# Mutating a minibinder against a bacterial CaMKII association-domain protein

The target is a calcium/calmodulin-dependent protein kinase II (CaMKII) association-domain protein from Gammaproteobacteria.

Target sequence: MKLSKRLVRLIILSQLFIFSSFVQADDVDDIMNVVQSWAELENDLESQAKLIREDRVQITGSMRQSNQGKNLEVQLASHNARIKHQGGATELIVRIESPLIRIYDNTAVISFIRLVNAIPHDGMPSSPTSAWATMVLVKERNEWKIAHHHMSPIGT

Starting minibinder sequence: SDDFDLDFDFGDDEDDLELLGKFSEEQKREMLRAIKKMYPDHSREQIKKLLLSHLDMHHSMKQVYGEEPKGSYADFVEYMKLEFGSY

Backbone model:
């Protein structure tokens, strides 16, 4: 005899529930991919900027910057200063450790430890510098972008 | 100590000399003290290159942000350590 339409609807609804769970996991993965790409692009700041909202606020220590375009301009000028005065580019290696994500609808807060090593063109590589980092990301048109970034020192 | 000397030979690069002239002697001494504290084993030549690099970066930050918060040189050094590692 036939499978009841009610049973077929229950099977379909259970599959939709499973898809909904995967969409939540996809958001966590998407956020981690943005933050990981952000870290990996520290030597390609124009590509990195595509992960960041134009109105992103950044606080690095005592410095607050509320215009991403101006922040990018300063970062590029800093790299150019190193090239001019130290003979070549400085490579930055950025790593993300201990990420913790909380999602609130279309807003996410992630905390992590940011580790950075500087490898200057002419000189000794720096010791790793670690900082606590908090980012706020906003999902707009199914895309997560960085809206806020705050770094503070560890162990001071 | 306060005897740290700014009589480095910065050469005759006119852009470098113009950059140095944008900062007071007190600012340059503060920067040199901070650089020497961060890199106590660097040669005088390495410290000189770092000073020029730091002045150039600090001047660029002032030009981009103008009257926006740009902090003391110590704030700038903290920014560089957090953002760029050790300098």
């Amino acid at each position: 005899m036939k499978l009841s339409k009610r049973l077929v609807r229950l099977i379909i609804l259970s599959q939709l529930f499973i898809f909904s769970s995967f969409v939540q996991a996809d958001d966590v993965d998407d956020i981690m991919n943005v933050v990981q790409s952000w870290a990996e692009l520290e030597n390609d700041l124009e590509s990195q900027a595509k992960l960041i909202r134009e109105d992103r606020v950044q606080i690095t220590g005592s410095m607050r910057q509320s215009n991403q375009g101006k922040n990018l301009e300063v970062q590029l000028a800093s790299h150019n200063a190193r090239i001019k005065h130290q003979g070549g580019a400085t490579e930055l290696i950025v790593r993300i450790e201990s990420p913790l994500i909380r999602i609130y609808d279309n807003t996410a807060v992630i905390s992590f430890i940011r580790l950075v090593n500087a490898i200057p063109h002419d000189g000794m590589p720096s010791s790793p510098t670690s900082a606590w980092a908090t980012m706020v990301l906003v999902k707009e048109r199914n895309e997560w972008k960085i809206a806020h970034h705050h770094m503070s020192p560890i162990g001071t | 100590s306060d005897d740290f000397d700014l009589d480095f030979d910065f050469g005759d690069d006119e852009d470098d000399l113009e950059l140095l002239g944008k900062f007071s002697e007190e600012q340059k001494r503060e920067m040199l003290r901070a650089i020497k504290k961060m890199y106590p084993d660097h040669s005088r030549e390495q410290i000189k290159k770092l000073l020029l690099s730091h002045l150039d970066m600090h001047h660029s930050m002032k030009q981009v942000y103008g009257e926006e918060p740009k902090g003391s040189y110590a704030d700038f050094v903290e920014y560089m350590k957090l953002e760029f590692g050790s300098y």

All structures here are predicted, and every effect on binding is computed from those structures rather than measured.

1. The first variant makes two mutations in the binder, K49I and E68L. K49, in helix 3, only grazes target H85 and D122, while the loop residue E68 has no lasting contact. With both mutations, this binder is predicted to grip the target far worse. I49 rests against target Q86, but binder D75 loses its hydrogen bond to target S62 and binder F84 leaves target L92. Neither mutation can be blamed alone. The starting design remains the parent, the best design so far.

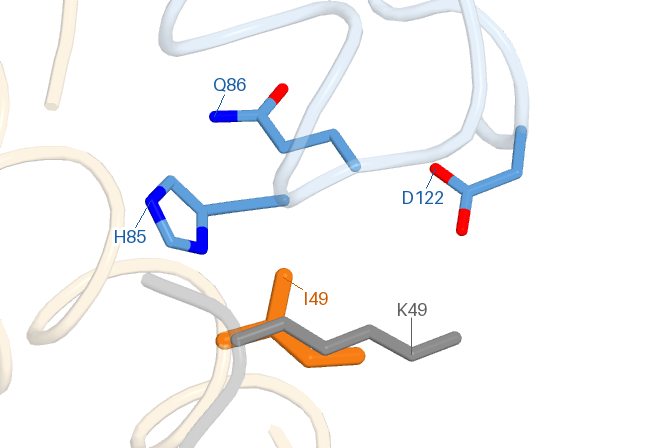
K49I beside target H85, Q86 and D122, with the old side chain in gray, the new one in orange and target residues in blue. Dashes in these pictures mark polar contacts in a single prediction; some don't hold up in repeat predictions, and the text doesn't count them.

2. E83Y changes a glutamate in binder helix 4 that hydrogen-bonds to target Q58, T60 and Q75 and lies near target E42. The predicted verdict on E83Y is improved binding. The tyrosine keeps the bond to Q75 and a backbone bond to target R114, and its ring settles against target Q58, T60, Q75, R114 and M151. It probably helps by filling more space while removing the repulsion between two acids. E83Y joins the parent.

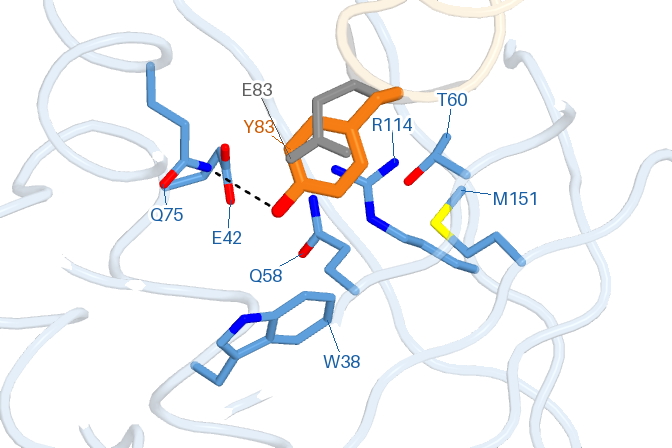
E83Y among target E42, Q58, T60, Q75, R114 and M151.

3. D15N removes the charge from an aspartate in binder helix 1 that forms a salt bridge with target K84. Per the model, D15N probably does not alter affinity for the target. The asparagine only brushes K84, which suggests that the bridge contributes little. The parent keeps D15.

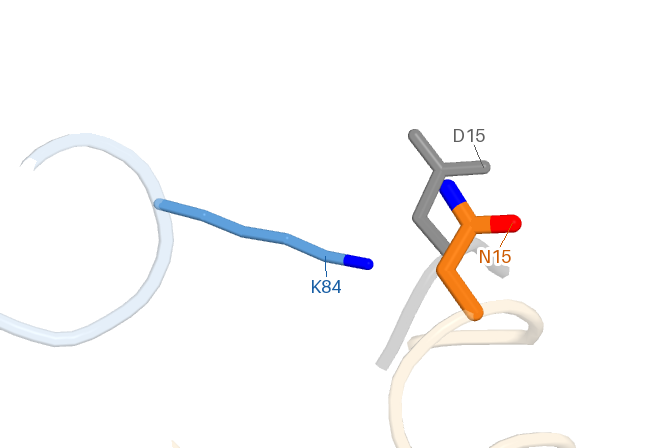
D15N next to target K84.

4. This variant pairs L52T with F84W. Binder L52, in helix 3, leans on target H85, while F84, in helix 4, touches target Q75 and S78 and bonds through its backbone to target R82. Following both mutations, the modelled complex is about equally stable. T52 adds a hydrogen bond to H85, and W84 bonds to S78 and extends its packing to target V74, R82 and L92. The extra contacts bring no net gain, though one mutation could be offsetting the other. Neither is kept.

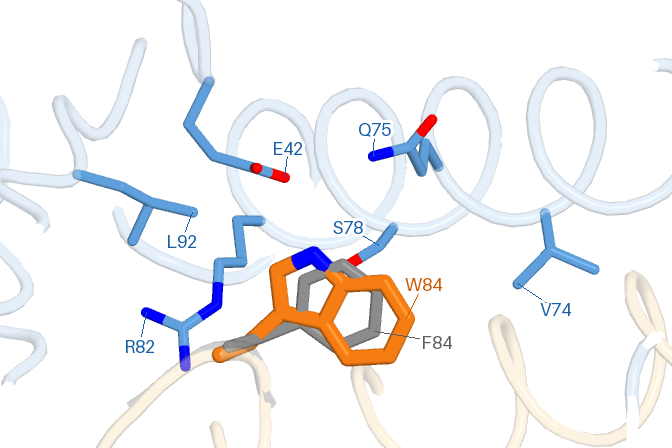
F84W among target E42, V74, Q75, S78, R82 and L92.

5. K49N shortens and neutralizes the binder's helix 3 lysine, which in the current parent lies against target Q86. With K49N, this binder is expected to grip the target worse. The asparagine touches target H85 instead. Lysine's reach or charge may matter here, since isoleucine also contacts Q86 in variant 1 and that design fares poorly. K49 stays.

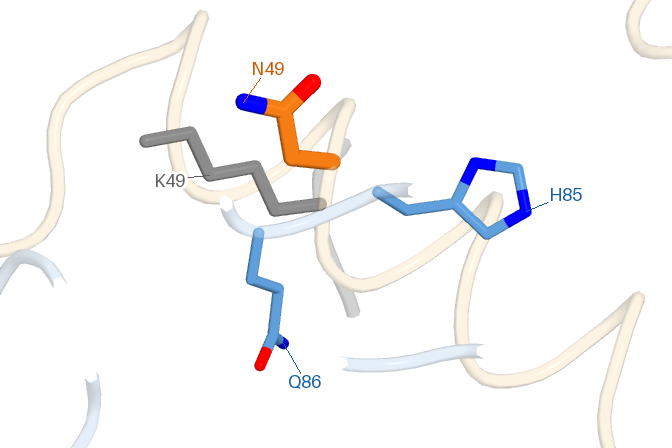
K49N beside target H85 and Q86.

6. D15S puts a small hydroxyl side chain in place of the binder aspartate that pairs with target K84. The computed verdict on D15S is essentially unchanged binding. Serine trades the salt bridge for a hydrogen bond to the same lysine. As with D15N, the charge looks dispensable, perhaps because water competes well for such a pairing. The parent is unchanged.

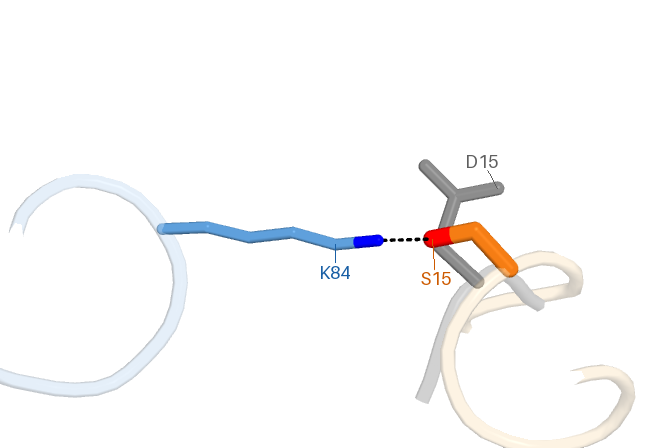
D15S next to target K84.

7. K70R swaps one positive residue for another in a binder loop, where the lysine only skims target M63. Per the model, K70R probably leaves affinity where it is. The arginine makes glancing contact with target S62 and M63, and elsewhere binder D16 gains a hydrogen bond to target H85. The position seems too peripheral for so mild a swap to matter, and it is not carried forward.

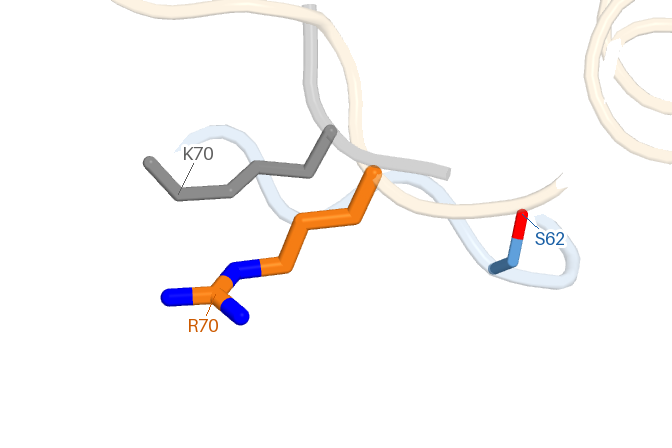
K70R on the binder near target S62.

8. F84H puts a smaller, more polar ring in binder helix 4, where phenylalanine sits against target Q75 and S78. Following F84H, the predicted complex is less stable. The histidine touches only target L92, and the backbone bond to target R82 disappears, as does the bond from binder Y83 to target Q75. A large, mostly nonpolar ring probably keeps this end of the helix seated, which also fits the tolerance of tryptophan in variant 4. F84 stays.

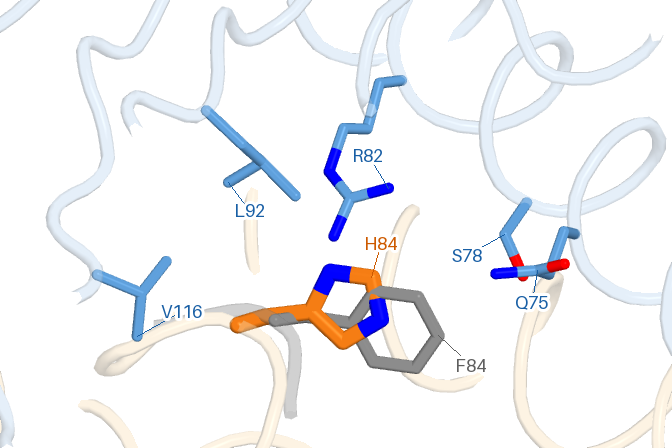
F84H among target Q75, S78, R82, L92 and V116.

9. L19E places an acid in binder helix 1, at a leucine that hardly reaches target H85. With L19E, this binder is predicted to hold the target less well. E19 finds no steady partner on the target, binder D15 loses its salt bridge, and binder F84 loses contacts with target Q75 and R82. The leucine's own contacts do not explain the drop, so it may instead help position the binder's helices. The parent keeps L19.

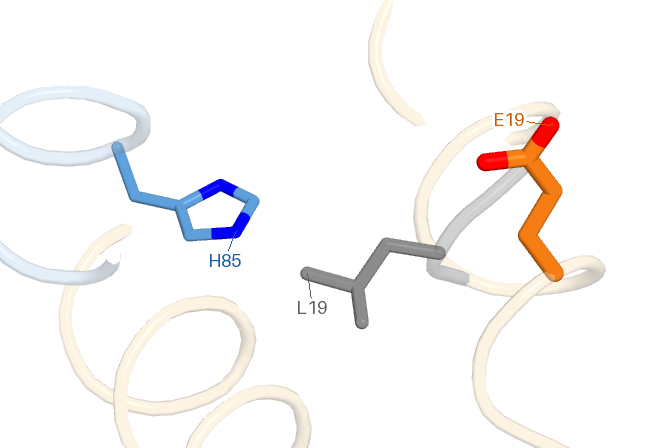
L19E near target H85.

10. V64E introduces a charge in binder helix 3, where valine nestles against K70, E73 and V74 on a target helix. The predicted verdict on V64E is sharply reduced binding. The glutamate still touches E73 and V74, but it brings its negative charge close to that of E73. Repulsion and the loss of a nonpolar contact surface are the likely costs, and the mutation is dropped.

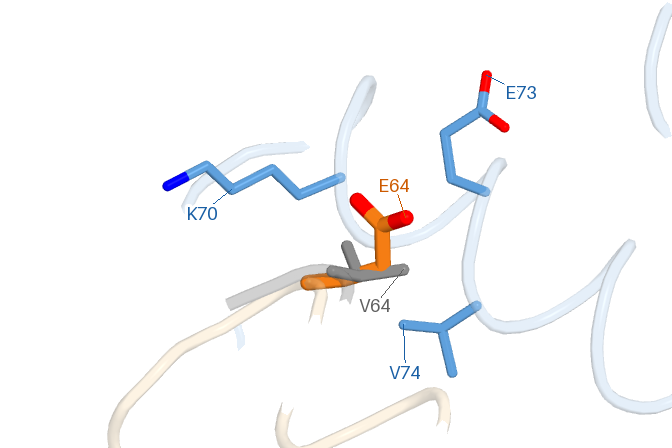
V64E against target K70, E73 and V74.

11. K81L replaces a lysine in binder helix 4 that makes only faint contact with target T129. Per the model, K81L probably has little effect on affinity. Leucine does sit more fully against T129, but this small patch apparently offers little reward for being covered. The parent keeps K81.

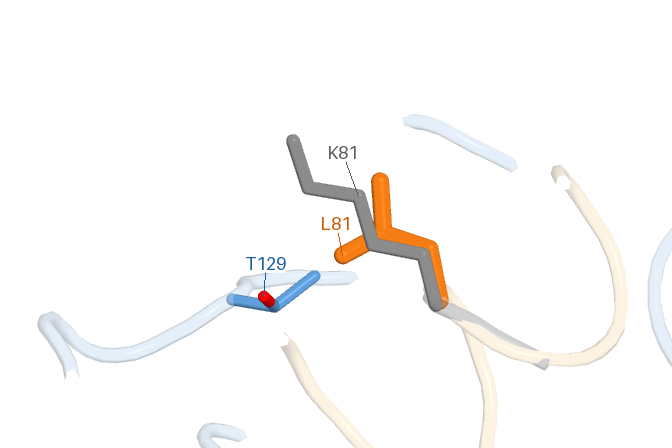
K81L next to target T129.

12. Y65K exchanges an aromatic ring in binder helix 3 for a flexible, positive side chain. The tyrosine lies against target K70 and V74. Following Y65K, the complex is predicted to be far less stable. The model cannot place this binder reliably, so there are no new contacts to interpret. Losing the ring's broad surface and putting a positive charge near target K70 are both plausible causes. Y65 stays.

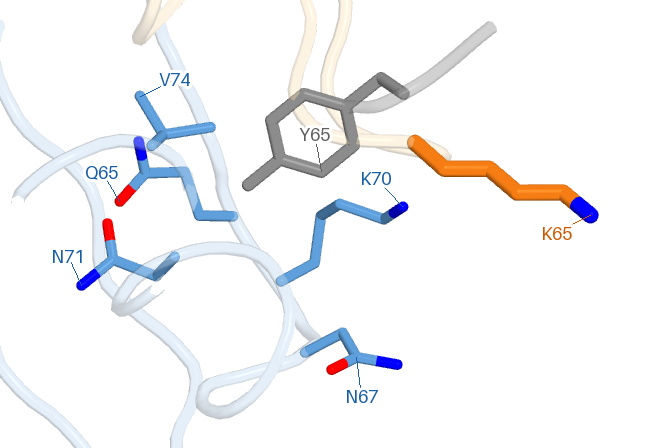
Y65K with target Q65, N67, K70, N71 and V74.

13. V64I adds one carbon to the binder valine that contacts target K70, E73 and V74. With V64I, this binder is predicted to grip the target better. Isoleucine touches the same three residues, so no new partner accounts for the gain. It probably fits more snugly against V74 and the hydrocarbon stems of the two charged side chains. V64I joins E83Y in the parent.

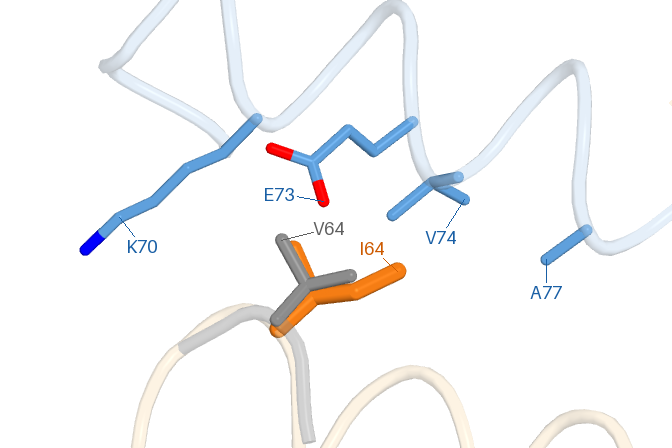
V64I against target K70, E73, V74 and A77.

14. I64K puts lysine at the same binder position, replacing the isoleucine that rests on target K70, E73 and V74. The computed verdict on I64K is greatly reduced binding. No trustworthy bound arrangement emerges. Although lysine could in principle pair with E73, it would also sit near the target's own lysine. Both charges fare badly here, which suggests that the patch needs nonpolar packing. The parent keeps I64.

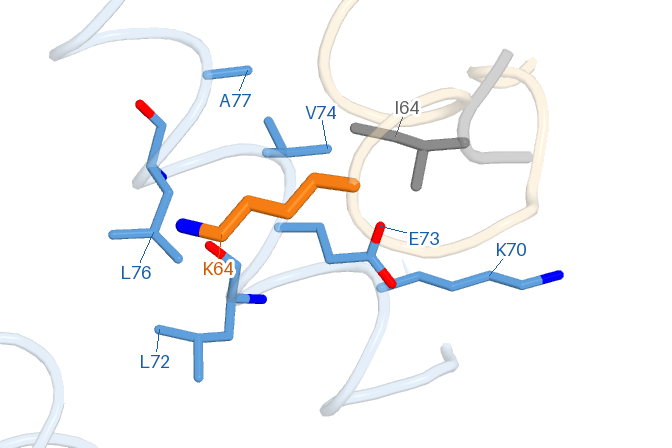
I64K laid onto the parent's pose, with target K70, E73, V74 and A77.

15. L82M replaces a branched side chain in binder helix 4 with a longer, more flexible one. The leucine contacts target T60, A131 and P153, and its backbone bonds to target R114. Per the model, L82M probably lowers affinity by a wide margin. Methionine touches target T60 and M63 but gives up the other partners, and binder Y79 loses its contacts with target M63 and Q65. Leucine's shape seems to matter for seating helix 4 on the target's strands, so L82 stays.

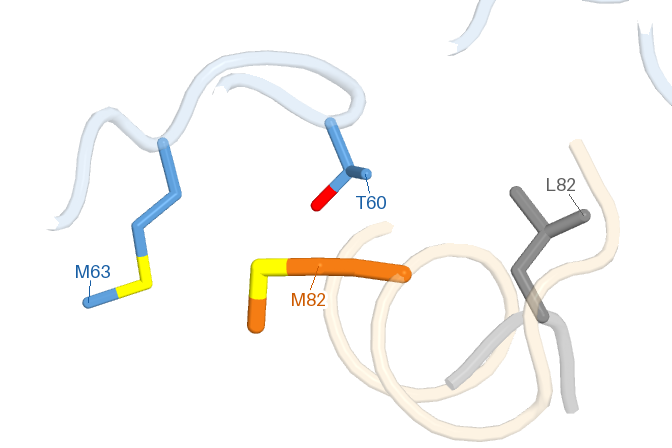
L82M with target T60 and M63, the parent binder laid onto the variant's pose.

16. S53W installs a large ring in binder helix 3, where a small serine touches target H85. Following S53W, the modelled complex is far less stable. The tryptophan lies against target A81, R82 and H85, but farther away binder P69, D75 and Y79 lose their packing with target M63, S62 and T60, respectively. With its present neighbors, the ring may fit only by shifting the binder off those contacts. The parent is unchanged.

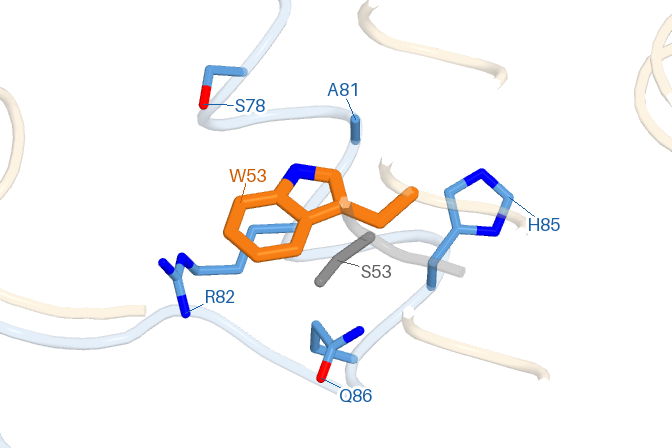
S53W among target S78, A81, R82, H85 and Q86.

17. This variant combines S53W with M57V, one turn along binder helix 3. In the parent, S53 touches target H85 and M57 spreads over target A77, S78 and A81. With both mutations, this binder is predicted to grip the target better. V57 contacts only S78, while W53 hydrogen-bonds to the side chain and backbone of S78 and lies against target A81, R82 and Q86. M57V is the only difference from variant 16, so the shorter valine probably makes room for the ring, though its effect without W53 is untested. Both mutations are kept.

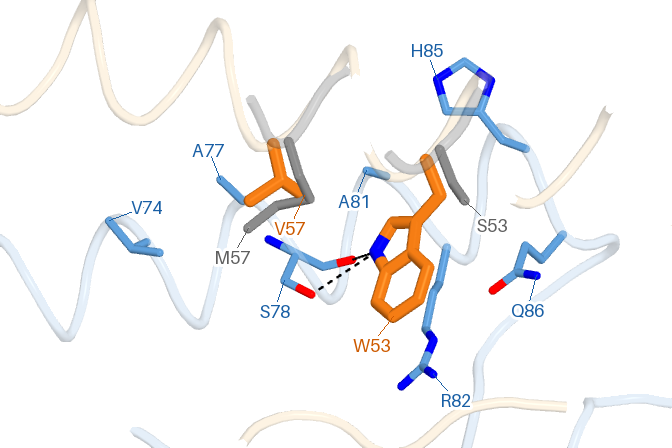
S53W and M57V with target A77, S78, A81, R82, H85 and Q86.

The best design overall is variant 17, which carries S53W, M57V, V64I and E83Y. It is predicted to bind far better than the starting design, and its interface is modelled with confidence.

Final sequence: SDDFDLDFDFGDDEDDLELLGKFSEEQKREMLRAIKKMYPDHSREQIKKLLLWHLDVHHSMKQIYGEEPKGSYADFVEYMKLYFGSY

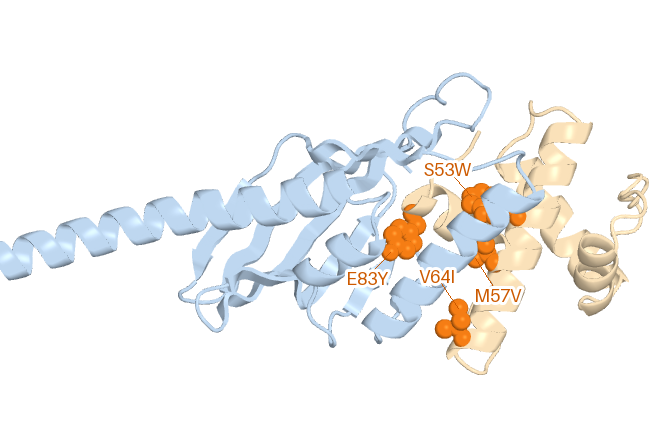
The whole final complex, with the target in pale blue, the binder in pale orange and side chains that differ from the start as orange spheres.

The predictions favor a binder that lays well-fitted nonpolar and aromatic side chains along the target helix running from K70 to H85. On binder helix 3, that means a branched nonpolar residue at position 64, preferably isoleucine, and a tyrosine at 65 beside target Q65, K70 and N71. Tryptophan at binder position 53 suits the surface around target S78 and R82 when position 57 is a compact valine, but is strongly disfavored next to methionine.

Binder helix 4 carries the other main part of the interface, spanning the target's strands and that same helix. Here the predictions favor leucine at 82 against target T60 and P153, tyrosine at 83 to combine packing with hydrogen bonds to target Q58, N71 and Q75, and a large nonpolar ring at 84. They also favor keeping binder L19 and K49, for less obvious reasons, while binder positions 15, 70 and 81 tolerate the swaps tried.

The choices to avoid in the binder are a charge of either sign at 64, lysine at 65, methionine at 82, an acid at 83 near target E42, and histidine at 84. Extra contacts alone do not guarantee better predicted binding, and added bulk seems to pay only where the neighboring side chains leave room for it.